# Mutating a minibinder against 5-carboxymethyl-2-hydroxymuconate Delta-isomerase

The target is 5-carboxymethyl-2-hydroxymuconate Delta-isomerase from Actinomycetota.

Target sequence: MPHLIIEYSANVTARVDAHALVDALHDAALATGVAPVDALRTRAAARDVYAVGDRHPDNAFVAVTARFGAGRSDSDRRRVVDALMAALDDALGDARETMMLSVEYQDIDPAQRVNQNNLRPLIAARGRDGS

Starting binder: SRRAERLLGEASRLILRFAAGEASAEEVRRFFREAERALPDKEVSDFFYQVLLRLKEAKRRLGHEPAARERLRRFFRILIASGREARINIAARQ

Here is the predicted structure of the unmutated complex.
């Protein structure tokens, strides 16, 4: 089950719309084919208390964690992280010049989770309506 | 496969034409739809990834010119949208 977790220093919102950032990363992950639309969930949180590098007030960070079910290939994992970084570059544009950016991939151990996805049948029904 | 290799060559040329303002967004969307139809389903995700790598290289080489940089960002957005559409189409066939 795929999660995208976005954390950023609060000074990022002066430069980019957080909703647009969430949408850009969500769409990029869907485009890889590794993250199915009926299971992918994406969220972002601002961090009000932070220190970045030498602490210049313009220094910012954006950190993305992709937490996906175990069993995907190394090439699938690379596709996800590369697509997410490309989406960050696109969404942030020149603003990224004062930012530390990171994307990492974490496997979810199936023995250590419980999943109840009640949206799957609803999303399937909406797809049959022609889009 | 040989077909995927040919399509990747076509993609590289299309990226350059698009960066130069010599191709439309509709041309790019049509190319991706045709590529998805021409490739076995199992090769489609890797094809889109290989195009992403080609686009990343094009941004590195041509991004000094602001208009080309902006056109390459538009290409990226079409690439993402087309990849999502391809995944929907593949799922519908299964």
């Amino acid at each position: 089950m795929p999660h995208l977790i976005i954390e950023y220093s609060a000074n990022v919102t002066a430069r980019v719309d957080a909703h647009a950032l969430v949408d850009a990363l969500h769409d990029a992950a869907l485009a890889t084919g590794v993250a199915p639309v009926d299971a992918l969930r994406t969220r972002a949180a601002a961090r009000d208390v932070y220190a970045v590098g030498d602490r210049h007030p313009d220094n910012a960070f954006v950190a993305v964690t992709a937490r996906f079910g175990a069993g995907r290939s190394d090439s699938d994992r690379r596709r996800v992280v590369d697509a997410l970084m490309a989406a960050l570059d696109d969404a942030l544009g020149d603003a990224r010049e004062t930012m530390m950016l990171s994307v990492e991939y974490q496997d979810i151990d199936p023995a250590q989770r419980v999943n109840q996805n009640n949206l799957r049948p609803l999303i399937a029904a909406r797809g049959r309506d022609g889009s | 496969s040989r077909r995927a290799e040919r399509l990747l060559g076509e993609a590289s040329r299309l990226i350059l034409r698009f960066a130069a303002g010599e191709a439309s967004a509709e041309e790019v969307r049509r190319f991706f739809r045709e590529a998805e139809r021409a490739l076995p389903d199992k090769e489609v995700s890797d094809f889109f990834y290989q195009v992403l790598l080609r686009l990343k290289e094009a941004k590195r080489r041509l991004g000094h010119e602001p208009a080309a940089r902006e056109r390459l960002r538009r290409f990226f957005r079409i690439l993402i949208a087309s990849g999502r559409e391809a995944r929907i189409n593949i799922a519908a066939r299964q």

All structures and binding changes here are computed predictions, not measurements.

## Variant 1

If the starting binder acquires Arg69 to Met and Arg73 to Tyr, which way would binding move? Both arginines lie on its fourth helix. Arg69 forms a salt bridge with the target's Asp94, while Arg73 forms one with the target's Asp90 and hydrogen-bonds to that residue's backbone.

Downward, the model predicts. The variant has no reliable placement on the target. Removing two positive charges beside an acidic patch may be responsible, though neither mutation is tested alone.

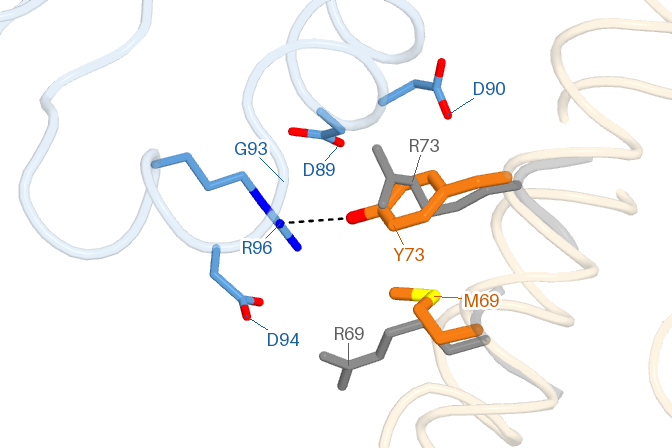
Arg73 to Tyr and Arg69 to Met near the target's Asp90 and Asp94, with old side chains gray, new ones orange and target residues blue. In every panel, a dashed line is a polar contact in that particular model; the discussion ignores those that don't recur across predictions.

## Variant 2

Would Asp46 to Arg, Phe76 to Tyr, Arg77 to Lys and Gly83 to Glu help or hurt? On helix 4, Phe76 rests against the target's Ala86, Ala87 and Asp90, Arg77 pairs with that aspartate, and Gly83 grazes the target's Ala31. Asp46, on helix 3, brushes the target's Arg79.

They are predicted to hurt, leaving the binding position uncertain. A tyrosine hydroxyl may fit poorly against alanines, and glutamate needs far more room than glycine, but the four effects cannot be separated.

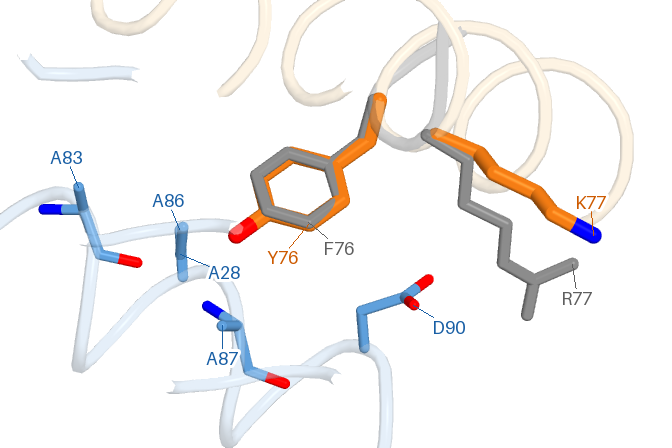
Phe76 to Tyr and Arg77 to Lys, overlaid on the earlier pose, near the target's Ala86, Ala87 and Asp90.

## Variant 3

Is binding enhanced by Leu53 to Met with Phe76 to Val? Leu53, on helix 3, only skims the target's Asp82, whereas Phe76 covers the target's Ala86, Ala87 and Asp90.

No, predicted binding is diminished, and no convincing complex emerges. Alanines offer little side chain of their own, so the binder must supply the bulk, and valine may be too short to replace the ring.

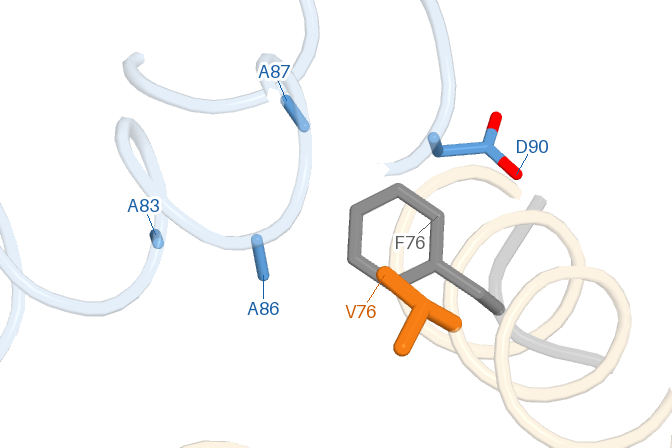
Phe76 to Val beside the target's Ala83, Ala86, Ala87 and Asp90.

## Variant 4

Suppose the binder takes on Gly83 to Thr and Arg84 to Lys: where would binding go? Gly83 lightly touches the target's Ala31. Its neighbor Arg84 lies across the target's Asp27, Leu30 and Ala31, forming a salt bridge with the aspartate.

Down, according to the prediction, with no dependable pose. Lysine keeps the charge but lacks arginine's reach and flat tip, and threonine could crowd a spot where the helices pass closely.

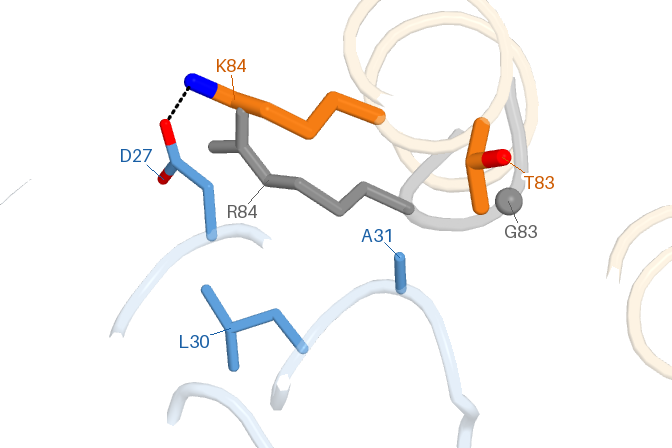
Arg84 to Lys and Gly83 to Thr near the target's Asp27, Leu30 and Ala31.

## Variant 5

Would the interaction gain or suffer from Ser45 to Tyr, Tyr49 to Phe, Ile80 to Leu and Arg87 to Tyr? On helix 3, Ser45 hydrogen-bonds to the backbone of the target's Thr32, and Tyr49 contacts the target's Arg79 and Asp82, hydrogen-bonding to the latter. On helix 4, Ile80 sits against the target's Asp27, Ala28 and Ala31, and Arg87 against its Gly33.

It is expected to suffer, and the model cannot settle on a pose. Phenylalanine lacks the hydroxyl that bonds to the target's Asp82, one plausible cost among several.

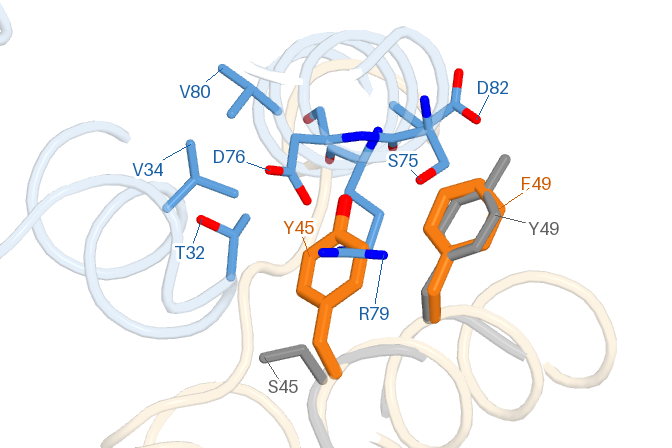
Tyr49 to Phe and Ser45 to Tyr, overlaid on the earlier pose, near the target's Thr32, Arg79 and Asp82.

## Variant 6

Do Tyr49 to Met, Leu52 to Ala, Ile80 to Thr and Arg87 to Leu strengthen binding? The original residues touch, respectively, the target's Arg79 and Asp82; its Ala83; its Asp27, Ala28 and Ala31; and its Gly33.

No, modelled binding weakens, and the placement becomes unreliable. All four side chains shrink, probably leaving too little surface to hold the target's helices.

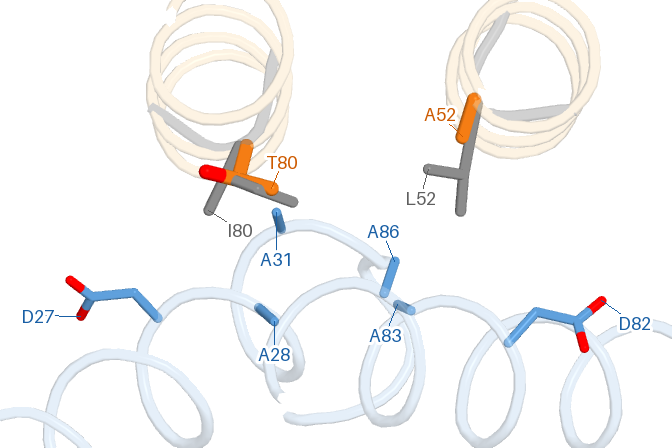
Ile80 to Thr and Leu52 to Ala, overlaid on the earlier pose, near the target's Ala28, Ala31 and Ala83.

## Variant 7

With Ser45 to Ala and Leu62 to Arg, which direction would binding take? Ser45 bonds to the backbone of the target's Thr32, while Leu62, also on helix 3, has no consistent contact with the target.

Downward, by the model's estimate, without a trustworthy pose. Alanine cannot make the serine's hydrogen bond, but the charge at position 62 could instead disturb the binder itself. The contacts do not settle the cause.

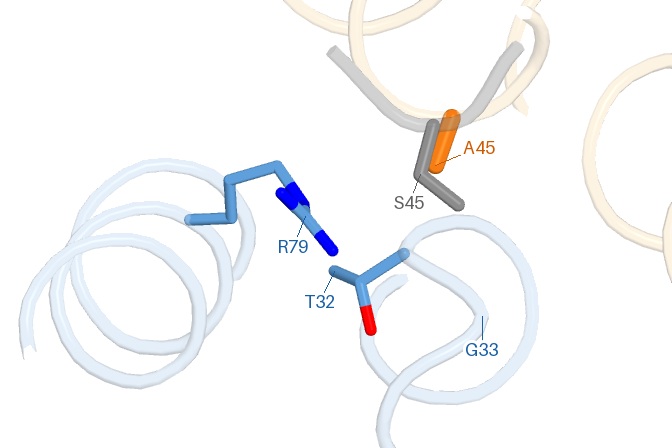
Ser45 to Ala near the target's Thr32, Gly33 and Arg79.

## Variant 8

Would Arg74 to Leu and Arg87 to Met help or hurt? Both are on helix 4, where Arg74 makes no lasting target contact and Arg87 leans on the target's Gly33.

They help greatly in the prediction, and both carry forward in the best design so far. Met87 spreads over the target's Ala31, Thr32 and Gly33, while Leu74 stays out of contact. The binder's Arg77 gains packing against the target's Asp90, and Ser45 loses its backbone hydrogen bond. Flexible, nonpolar methionine plausibly suits this uncharged helix end, although Leu74 may contribute indirectly.

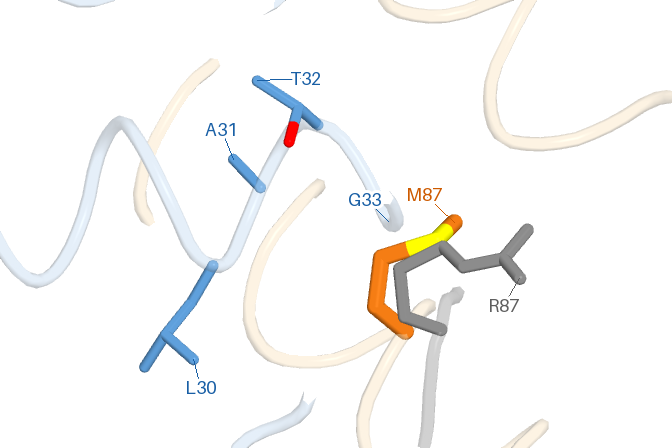
Arg87 to Met beside the target's Leu30, Ala31, Thr32 and Gly33.

## Variant 9

Is the best design so far improved by Ser45 to Asn with Phe76 to Ile? Ser45 now only brushes the target's Thr32 and Arg79, and Phe76 still covers the target's Ala86, Ala87 and Asp90.

No, predicted binding falls sharply, and no clear pose remains. Isoleucine is hydrophobic but, like valine, branched and ringless. This suggests that shape matters at position 76, though Asn45 may share the blame.

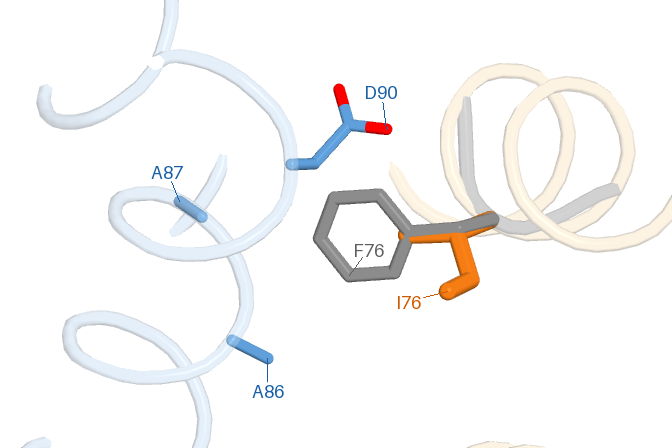
Phe76 to Ile, overlaid on the earlier pose, beside the target's Ala86, Ala87 and Asp90.

## Variant 10

If the best design so far acquires Gly9 to Arg and Pro40 to Ser, how would binding shift? Gly9 is in helix 1 and Pro40 in a loop, and neither regularly touches the target.

Upward, the model says, and both mutations are kept. The new residues also stay off the interface, but the binder's Asp46 gains a salt bridge with the target's Arg79. Arginine favors a helix more than glycine does and may steady the fold, though any such explanation is indirect.

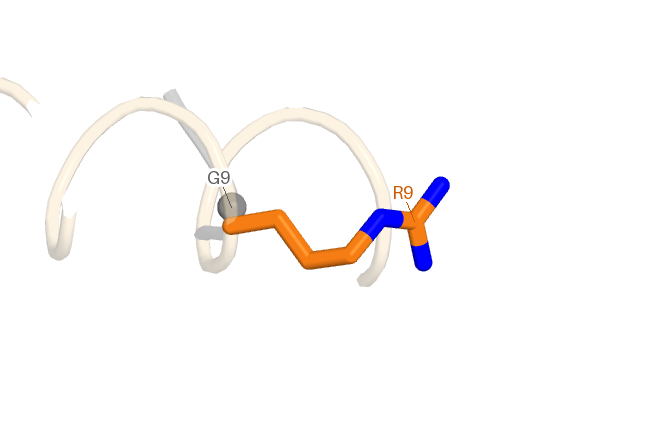
Gly9 to Arg, with no target residue close enough to be drawn.

## Variant 11

Would Glu27 to Arg, Ser45 to Pro, Lys56 to Arg and Arg73 to Pro aid or hinder the interaction? The binder's Glu27 (helix 2) and Lys56 (helix 3) have no stable target contacts. Ser45 now hydrogen-bonds to the target's Arg79, and Arg73 retains its salt bridge and backbone bond to the target's Asp90.

They are predicted to aid it, and all four join the best design so far. Arg56 forms a salt bridge with the target's Asp82, and the binder's Arg27 makes no steady contact. Both prolines merely graze the target, so the old bonds at those positions disappear, as does the Asp46 salt bridge. Arginine's longer reach at position 56 may offset these losses, but no mutation is isolated.

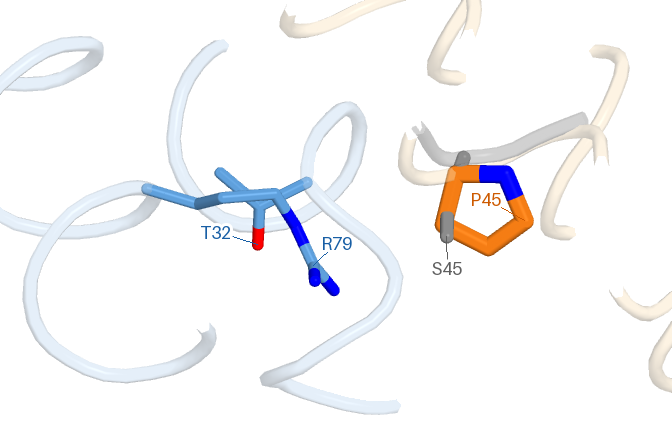
Ser45 to Pro near the target's Thr32 and Arg79.

## Variant 12

Is binding enhanced by Pro45 to Arg with Gly83 to Leu? Pro45 lightly touches the target's Thr32 and Arg79, and Gly83 skims the target's Ala31.

No, computed binding is greatly diminished, with no credible pose. Arg45 could repel the target's Arg79, and leucine, like glutamate and threonine before it, may not fit in the glycine's place.

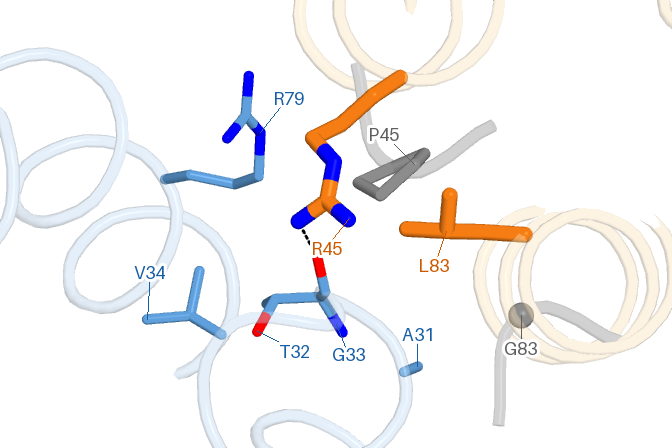
Pro45 to Arg and Gly83 to Leu near the target's Ala31, Thr32 and Arg79.

## Variant 13

Where would binding head after Ile80 to Arg and Met87 to Val? Ile80 nestles against the target's Asp27, Ala28 and Ala31, and Met87 at this stage contacts the target's Ala31 and Gly33.

Steeply downward, the model predicts. Arg80 keeps the target's Asp27 and Ala28 and hydrogen-bonds to the backbone of its Ala24, while Val87 reaches only its Gly33. The binder's Leu52 picks up the target's Ala86. Both mutated positions let go of the target's Ala31, suggesting that covering it matters more than the added contacts.

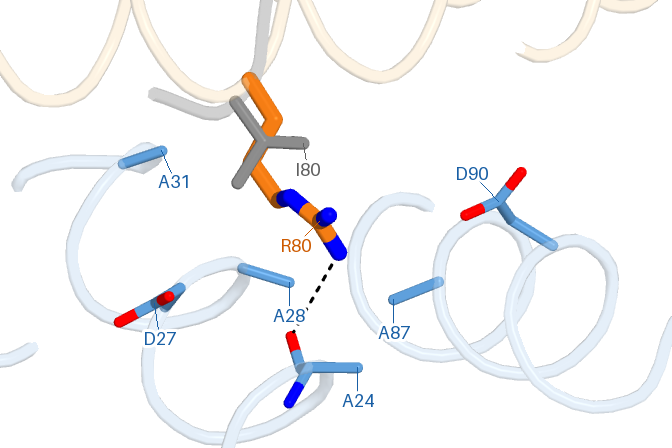
Ile80 to Arg near the target's Ala24, Asp27, Ala28 and Ala31.

## Variant 14

Would Tyr49 to Arg and Phe76 to Tyr help or hurt? Tyr49 lies against the target's Arg79 and hydrogen-bonds to its Asp82, while Phe76 rests on the target's Ala86, Ala87 and Asp90.

They hurt badly in the model, which finds no secure placement. Arg49 could in principle pair with the aspartate, but it gives up the ring and brings positive charge beside the target's Arg79. The hydroxyl at position 76 may add to the cost.

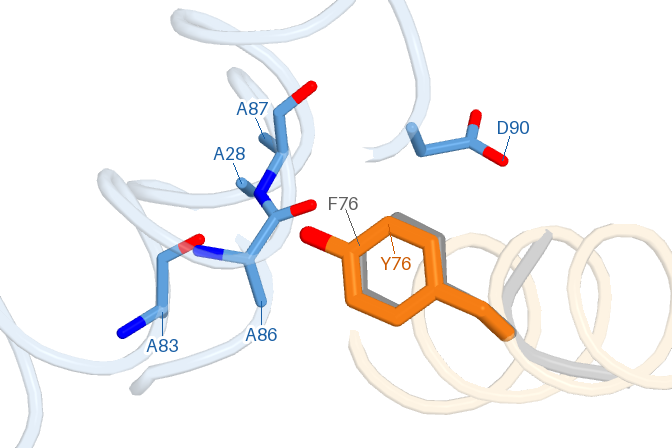
Phe76 to Tyr, overlaid on the earlier pose, near the target's Ala86, Ala87 and Asp90.

## Variant 15

Does Tyr49 to Arg with Ile80 to Met tighten binding? Tyr49 engages the target's Arg79 and Asp82, and Ile80 the target's Asp27, Ala28 and Ala31.

No, binding is predicted to be much weaker, and the pose is unresolved. Arg49 is again a suspect, but floppy methionine may also fill the space less snugly than isoleucine.

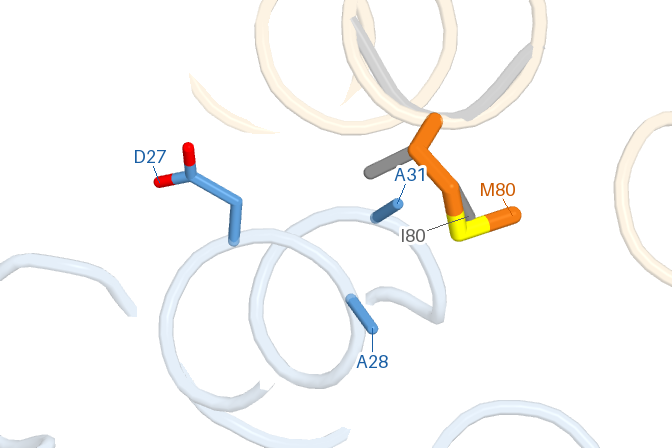
Ile80 to Met, overlaid on the earlier pose, beside the target's Asp27, Ala28 and Ala31.

## Variant 16

Given Phe76 to Tyr and Met87 to Arg, which way would binding move? Phe76 covers the target's Ala86, Ala87 and Asp90, and Met87 its Ala31 and Gly33.

Far downward, by the prediction, with no well-defined complex. Restoring the original arginine probably sacrifices methionine's nonpolar contact, although Tyr76 confounds the comparison.

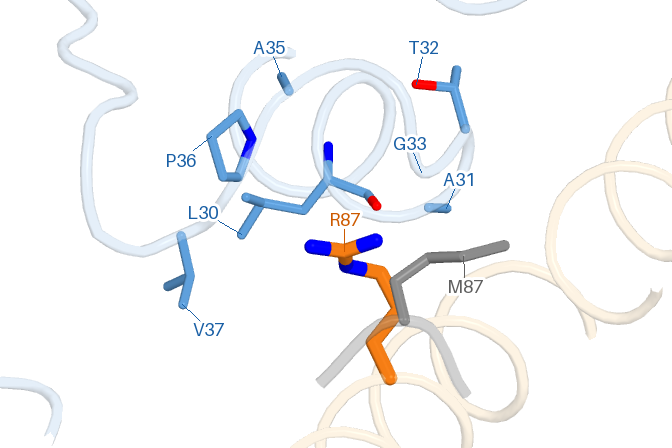
Met87 to Arg near the target's Ala31, Thr32 and Gly33.

## Variant 17

Would Phe76 to His and Met87 to Gln benefit or harm the interaction? These replace the ring over the target's Ala86, Ala87 and Asp90 and the chain over its Ala31 and Gly33.

The predicted harm is large. His76 loses the target's Ala87, and Gln87 loses the target's Ala31. The binder's Ile80 also slips off that Ala31, and Arg77 stops packing against the target's Asp90, though Lys59 gains a salt bridge there. The replacements resemble the originals in shape, so their polarity is a likely drawback against alanines.

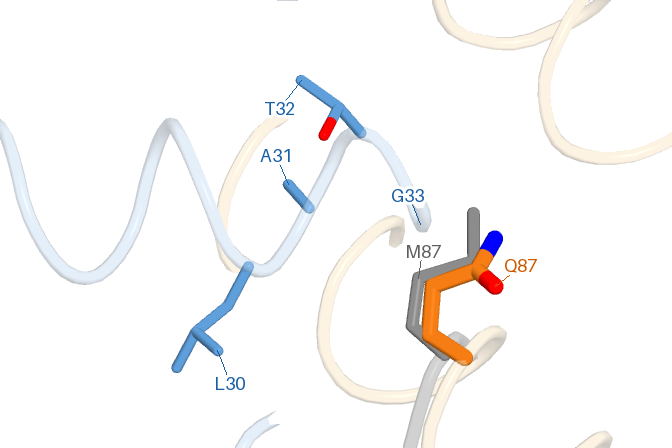
Met87 to Gln beside the target's Leu30, Ala31, Thr32 and Gly33.

## Variant 18

Is binding enhanced by Leu52 to Ala with Arg84 to Pro? Leu52 contacts the target's Ala83, and Arg84 stretches over the target's Asp27, Leu30 and Ala31.

No, it is greatly reduced in the prediction, and the placement is doubtful. Both mutations remove contact surface, and proline may also distort this stretch of helix 4.

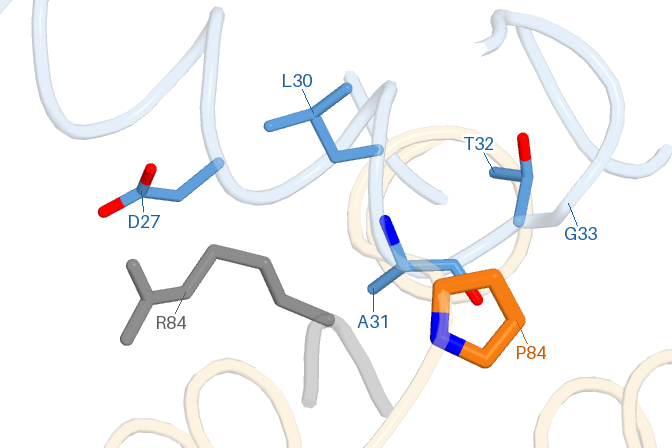
Arg84 to Pro, overlaid on the earlier pose, near the target's Asp27, Leu30 and Ala31.

## Variant 19

If the best design so far acquires Pro45 to Asp, Leu53 to Gly, Pro73 to Lys and Ile80 to Trp, where would binding go? The first three only graze the target, at its Thr32 and Arg79, its Asp82 and its Asp90, respectively. Ile80 sits against the target's Asp27, Ala28 and Ala31.

Sharply down, the model predicts, with no reliable pose. Tryptophan may be too bulky for the isoleucine's site, and glycine could loosen helix 3.

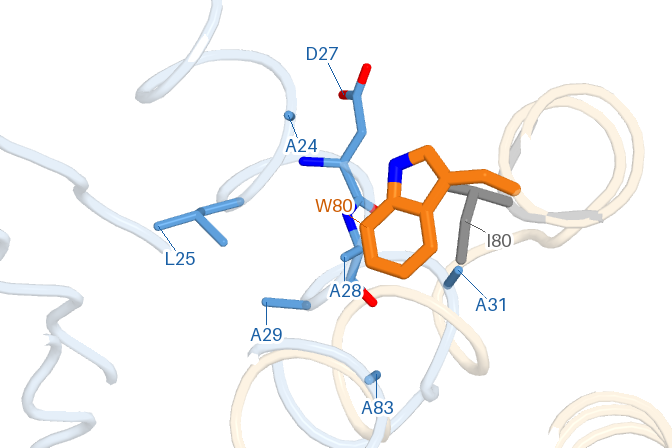
Ile80 to Trp, overlaid on the earlier pose, near the target's Asp27, Ala28 and Ala31.

## The resulting design

The best design overall is variant 11, which has a confidently modelled interface and is predicted to bind far better than the start. It carries Gly9 to Arg, Glu27 to Arg, Pro40 to Ser, Ser45 to Pro, Lys56 to Arg, Arg73 to Pro, Arg74 to Leu and Arg87 to Met.

Final binder: SRRAERLLREASRLILRFAAGEASAERVRRFFREAERALSDKEVPDFFYQVLLRLREAKRRLGHEPAARERLPLFFRILIASGREAMINIAARQ

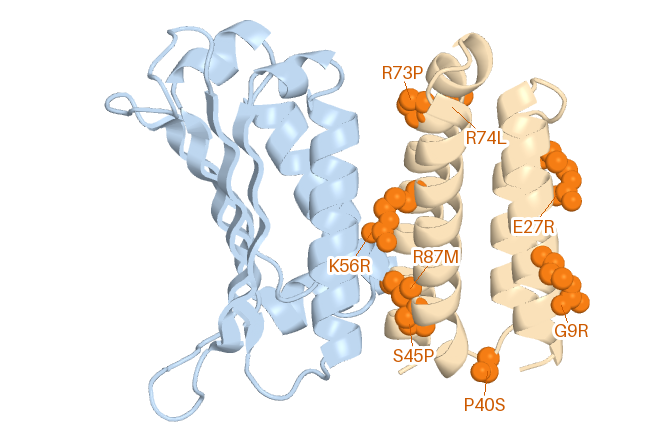
The whole final complex, with the target pale blue, the binder pale orange and side chains that differ from the start as orange spheres.

## What does this target want from a binder?

The predictions favor nonpolar cover for the target's alanine-rich helices. On binder helix 4, that means the plain aromatic Phe76 over the target's Ala86 and Ala87, the compact Ile80 over its Ala28 and Ala31, and the flexible Met87 over its Ala31 and Gly33. On helix 3, Leu52 covers the target's Ala83.

They also favor polar partners for the surrounding aspartates. The binder's Tyr49 and Arg56 bond to the target's Asp82, Arg77 pairs with its Asp90, and Arg84 lies along its Asp27 and Leu30. The starting polar bonds from binder positions 45, 69 and 73 appear dispensable.

The predictions argue against enlarging the binder's Gly83, shrinking Leu52, putting polar groups at positions 76, 80 or 87, or replacing Tyr49, Phe76, Ile80 or Arg84 even with close relatives. Because every variant combines mutations, these preferences are inferred from recurring patterns, and none is established alone.